Scientist: The target is an HPt domain-containing protein from Rhodovulum.

Target sequence: MFVDLGEARAEGLIEMSVGRIEELLARLAIAAEDGRPETCAGLAREIRAVSDMIGLLSLSWAARGVERAALSRDPVALAATRDRLRRMALRSFRLTEELRHRSG

Starting minibinder sequence: SEEEQYEQLYNAAKFLKIVILINILELKLLLEEDGLESMKEIIKEAKKLLKKIEKLIKEIEKGSVKELKEFEKKYKKIFEAMAKINEKVQAN

All structures and binding effects here are computed rather than measured. What does E26G/L30V do to the binder?

Colleague: Predicted affinity stays about the same, so the starting design stands. In the binder's first helix, glycine gives up E26's hydrogen bonds to target S58 and S92, while valine keeps only target W61 of L30's partners. The binder shifts, its I22 finding target S92 and its L29 finding target M88, which may offset the losses.

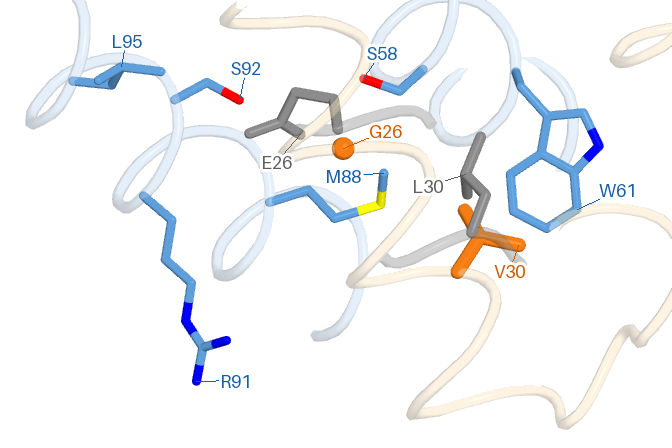
E26G/L30V near target S58, W61, M88 and S92, with old side chains in gray, new ones in orange and target residues in blue. These views use one predicted model apiece and draw its polar contacts as dashes; some don't hold up in repeat predictions, and the text doesn't count them.

Scientist: What about M82L/N86T, in the third helix?

Colleague: It ranks level with the start and is not kept. Binder position 82 has no stable contact with either side chain, and T86 rests against target L57 as the asparagine does. A shift in pose adds contacts with target V3 and E7, with no evident benefit.

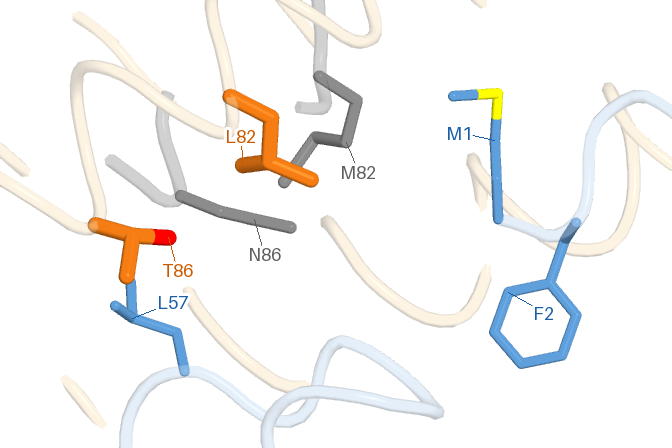
M82L/N86T with target M1, F2 and L57.

Scientist: How does E26D/A83S compare?

Colleague: It is expected to leave affinity much as it is, so we stay with the start. Aspartate is shorter than glutamate but still hydrogen bonds to target S58 and S92, as the binder settles into a different pose. Binder position 83 makes no lasting contact either way.

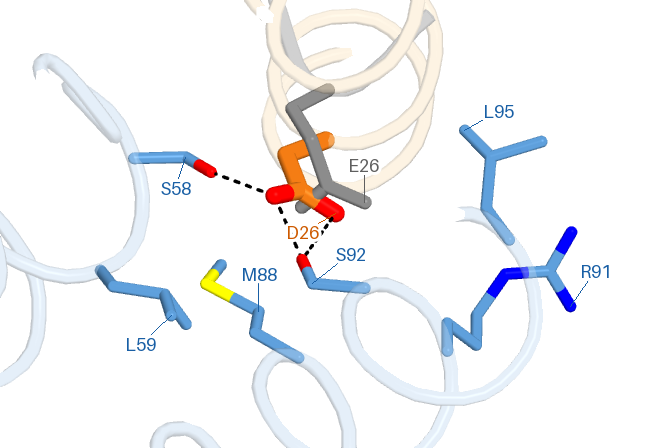
E26D among target S58, M88, R91 and S92.

Scientist: And V19Y/L30F, both in the first helix?

Colleague: That pair is predicted to impair binding and is dropped. In the start, binder V19 only grazes target I54 and G55, while binder L30 lies against target S58, W61 and M88. The candidate cannot be placed reliably on the target, so there are no new contacts to interpret. Either aromatic ring might be too bulky, but their effects cannot be separated.

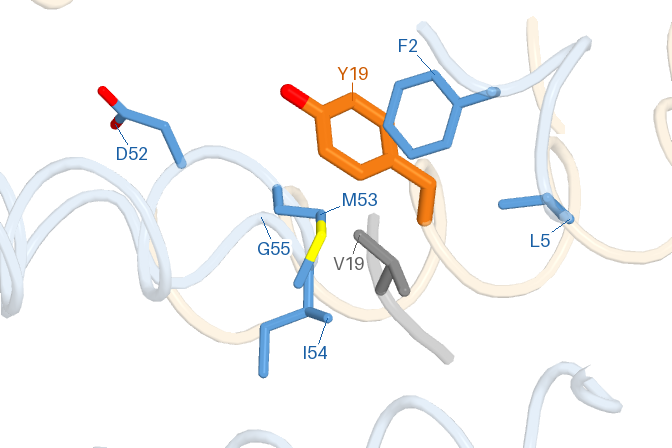
V19Y with target D52, M53, I54 and G55.

Scientist: What happens with D34E?

Colleague: Predicted affinity increases sharply, making this the best design so far. Late in the binder's first helix, D34 touches target W61 and forms a salt bridge with target R84. Glutamate keeps both interactions and also packs against R84, while binder L29 picks up target M88. The charge is the same, so the gain probably comes from the reach and packing surface of one extra methylene group.

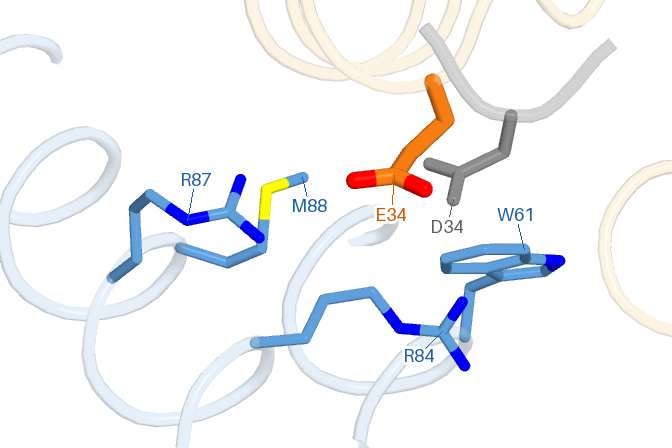
D34E beside target W61, R84 and M88.

Scientist: With E34 in place, what does K14V/E33F do?

Colleague: It is predicted to improve binding, and both changes are carried forward. Each removes a salt bridge from the first helix: K14's to target D4, and E33's to target R91. Valine still sits against target G6, and phenylalanine against R91. Elsewhere, binder Y10 gains target V3 and binder L25 gains target L95, though binder L29 loses target M88. Exposed salt bridges often contribute little because water competes for the charges, so nonpolar packing may serve better here. Neither change can take the credit alone.

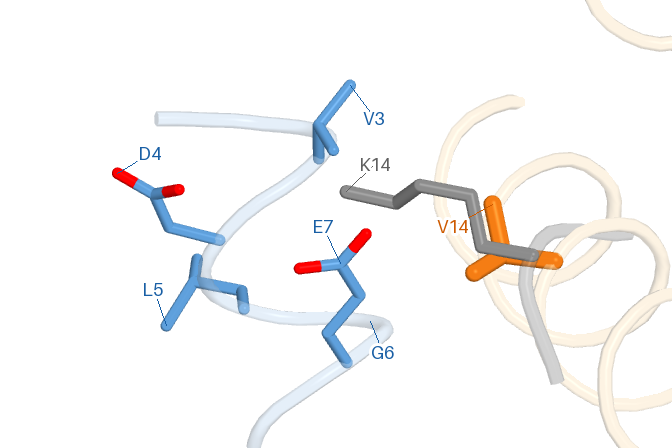
K14V near target D4, G6 and E7.

Scientist: Where does L21I/A91L rank?

Colleague: About even with the best design so far, which stays as it is. Binder L21 only brushes target L99, and isoleucine there has no consistent partner. Nor does binder position 91, in the third helix, before or after. Added hydrophobic surface presumably does little unless it meets the target.

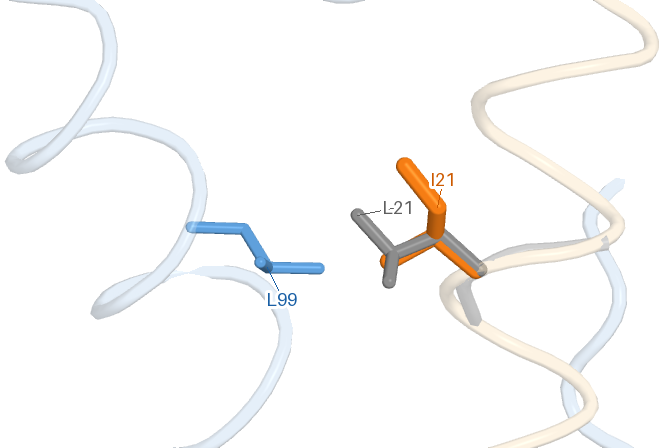
L21I with target L99.

Scientist: What is the prediction for E7W/L29F?

Colleague: It is expected to reduce affinity greatly, and is set aside. Early in the first helix, tryptophan lies against target F2, which the glutamate hardly reaches. Farther along, binder L29 contacts target R91 and L95, whereas phenylalanine keeps R91 but trades L95 for target S58 and M88. The rigid ring may fit this central patch poorly, though this pair alone cannot tell us which change is responsible.

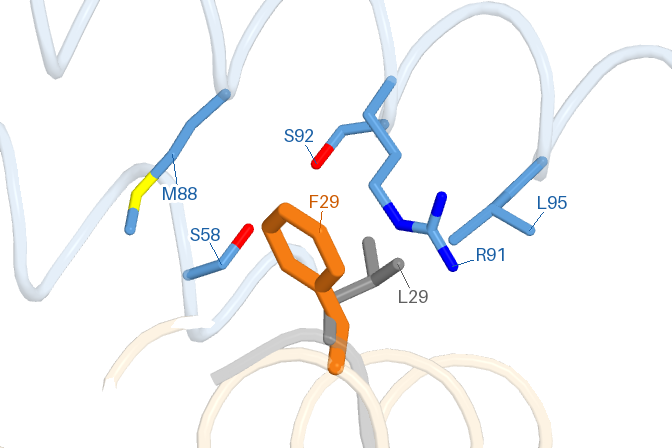
L29F among target S58, M88, R91 and L95.

Scientist: And L36M, in the loop after the first helix?

Colleague: Predicted affinity is essentially unchanged, so leucine stays. Both side chains lean on target W61, suggesting that either of these similarly sized nonpolar residues can cover that part of the ring.

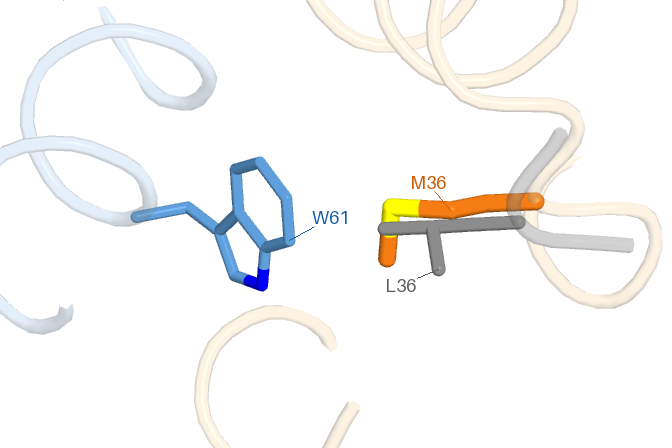
L36M beside target W61.

Scientist: How does E26M fare?

Colleague: It ranks far lower and is not kept. In the best design so far, binder E26 hydrogen bonds to the backbone of target L57 and S58 and to the side chains of target S58 and S92. Methionine makes none of those bonds and lies against target M88, R91 and S92 instead. The pose moves, and binder Y10 loses target F2 and V3. Leaving polar groups unpaired beside a long nonpolar side chain is a plausible cost. Lost bonds may not be the whole explanation, since glycine is tolerated here in the earlier E26G/L30V candidate.

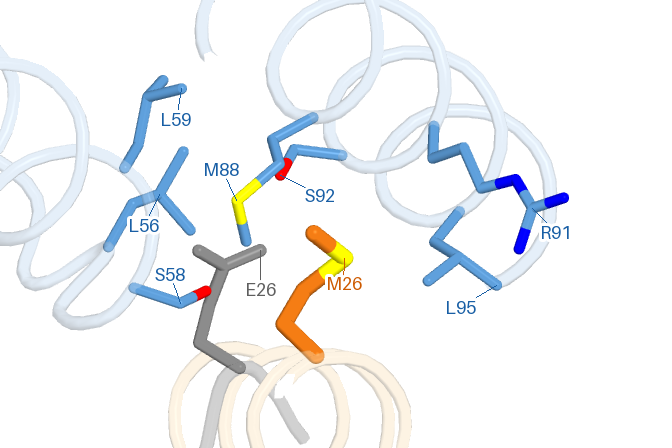
E26M with target L56, S58, M88, R91 and S92.

Scientist: What about N23A/E26S?

Colleague: This pair is expected to enhance affinity, and it joins the best design so far. Serine gives up the bond to target S92 but preserves those to the target's L57 and S58 backbone and S58 side chain. One helical turn away, A23 retains the asparagine's contact with target L57 and adds target G55, including a hydrogen bond between the two backbones. Binder I22 also gains target I14, and binder L29 regains target M88. Smaller side chains may let the helix sit closer to the target's loop, although neither change is assessed alone.

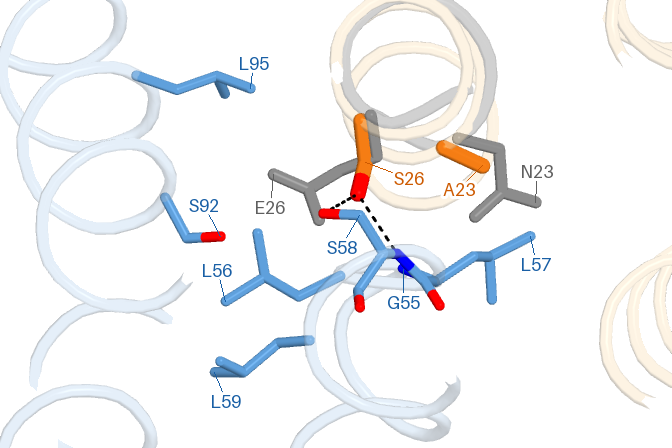
N23A/E26S alongside target G55, L56, L57 and S58.

Scientist: From there, what does L25A/E34W do?

Colleague: Predicted affinity decreases, so neither change is adopted. Binder L25 spans target L95 and L99, but alanine reaches only L95. Tryptophan keeps E34's contacts with target W61 and R84 and adds target M88. The cost could come from thinner hydrophobic packing at position 25, from replacing an acid near an arginine with a bulky ring, or from both.

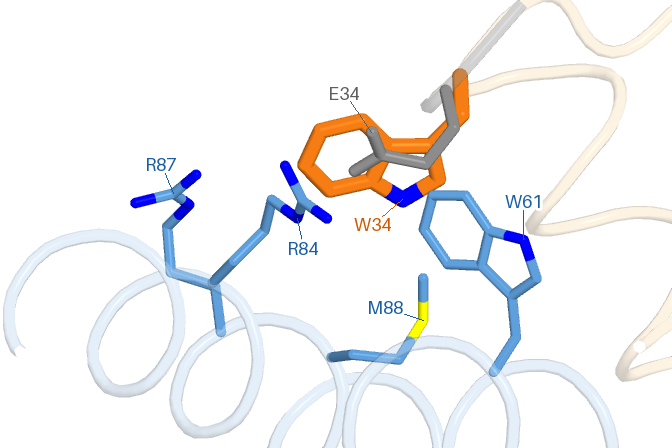
E34W near target W61, R84 and M88.

Scientist: How about F15M/L30F?

Colleague: It is predicted to impair binding severely and is discarded. The contacts do not explain a loss that large: binder position 15 still meets target A10 and L13, and position 30 still meets target S58 and W61, although binder V89 loses W61. Both candidates containing L30F rank lower, which casts suspicion on it, but each carries a second change.

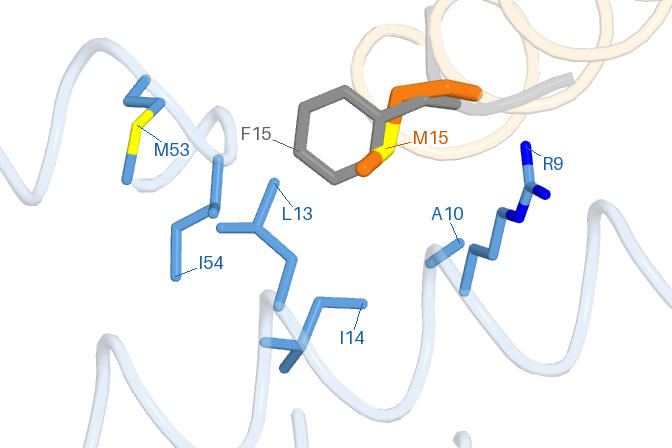
F15M with target A10, L13 and I14.

Scientist: What comes of K17E/L25F?

Colleague: The ranking hardly moves, and the pair is left out. Binder K17 is at the fringe of target E7, and glutamate there makes no regular contact. Phenylalanine covers target L95 and L99 as L25 does, while binder I22 loses target I14 and binder L29 loses target L95. There seems to be room for a ring at position 25, but no clear reward.

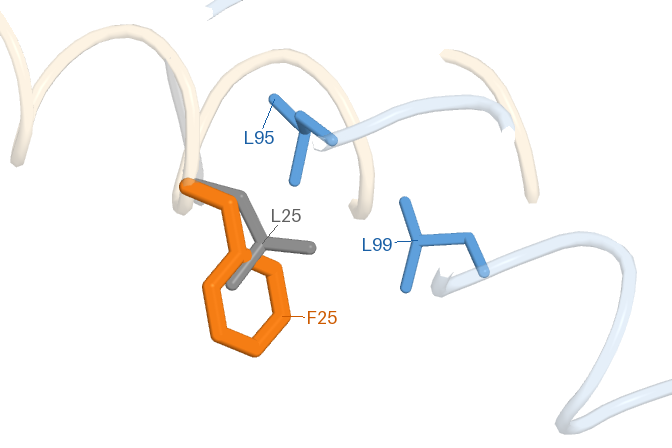
L25F beside target L95 and L99.

Scientist: And I22H/M82L?

Colleague: No appreciable effect on binding is predicted, so the design stays the same. Like isoleucine, histidine contacts target I14, G55 and L56. It exchanges target L99 for T96 and hydrogen bonds to the backbone of target I54. That bond may only repay the cost of taking a polar ring out of water. Binder position 82 loses just a glancing contact with target L57.

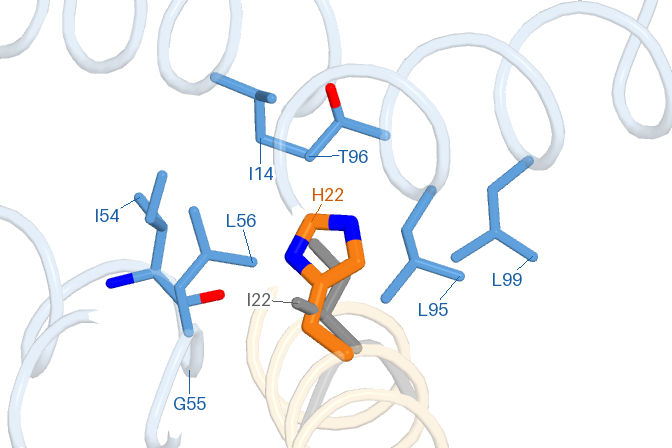
I22H among target I14, I54, G55, L56, T96 and L99.

Scientist: What does N86S do?

Colleague: Expected affinity is about the same, and asparagine is retained. From the third helix, binder N86 hydrogen bonds to target D52 and rests on target L57, while serine scarcely reaches either. Those interactions therefore appear to contribute little.

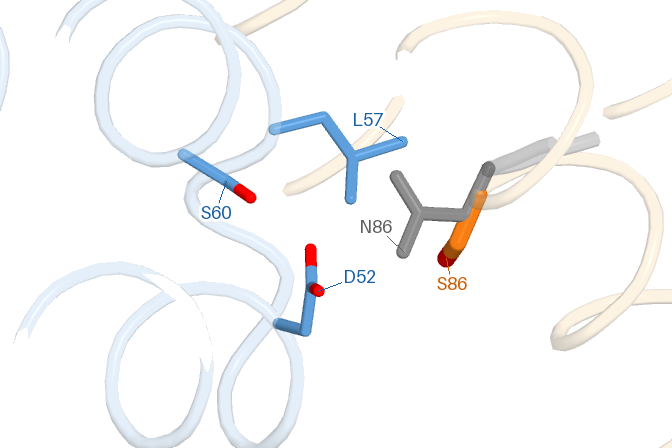
N86S with target D52, L57 and S60.

Scientist: What about E7W by itself?

Colleague: It ranks alongside the best design so far and is not taken up. Glutamate and tryptophan both contact target F2 here, and binder Q90 loses its packing against target R64. This points to L29F as the likelier cause of the large drop with E7W/L29F, though the binder now also differs at positions 23 and 26.

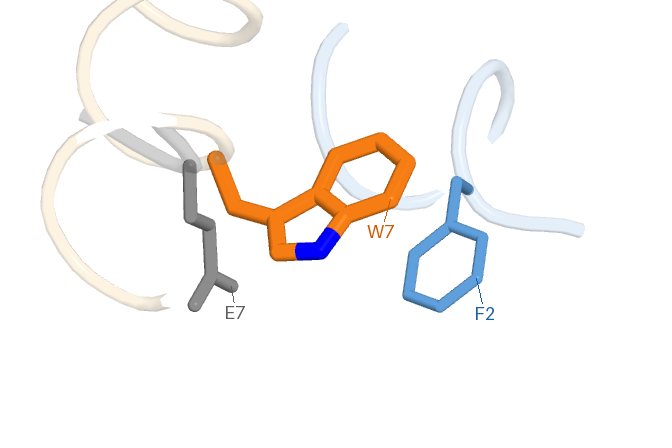
E7W beside target F2.

Scientist: Which design is best overall?

Colleague: The one carrying K14V/N23A/E26S/E33F/D34E. It ranks far higher than the start, and its interface is predicted with confidence.

Its sequence is: SEEEQYEQLYNAAVFLKIVILIAILSLKLLLEFEGLESMKEIIKEAKKLLKKIEKLIKEIEKGSVKELKEFEKKYKKIFEAMAKINEKVQAN

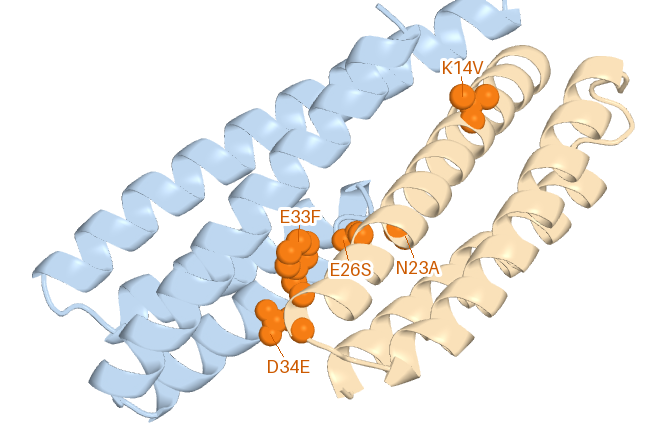
The whole final complex, with the target in pale blue, the binder in pale orange and the side chains of K14V/N23A/E26S/E33F/D34E as orange spheres.

Scientist: So what does this target want from a binder?

Colleague: The predictions favor a long, largely nonpolar helical face with a small polar center. At one end, binder Y10 covers target F2 and V3, V14 covers target G6, and F15 covers target A10 and L13. In the middle, binder I22, A23 and S26 meet the target's G55 to S58 stretch, where the preferred combination is a small residue at 23 and a short hydrogen-bonding one at 26.

Binder L25 and L29 supply hydrophobic packing across target M88, R91, L95 and L99, while binder L30 and L36 meet target W61. Binder F33, favored together with V14, lies against target R91. The clearest single gain is glutamate over aspartate at binder position 34, next to target W61 and R84. The third helix also touches the target, but candidates with changes there leave predicted affinity about the same.

The predictions argue most directly against methionine at 26. With less certainty, because the changes come in pairs, they also favor keeping F15 and a large nonpolar side chain at 25, and avoiding aromatic rings at 19, 29, 30 and 34.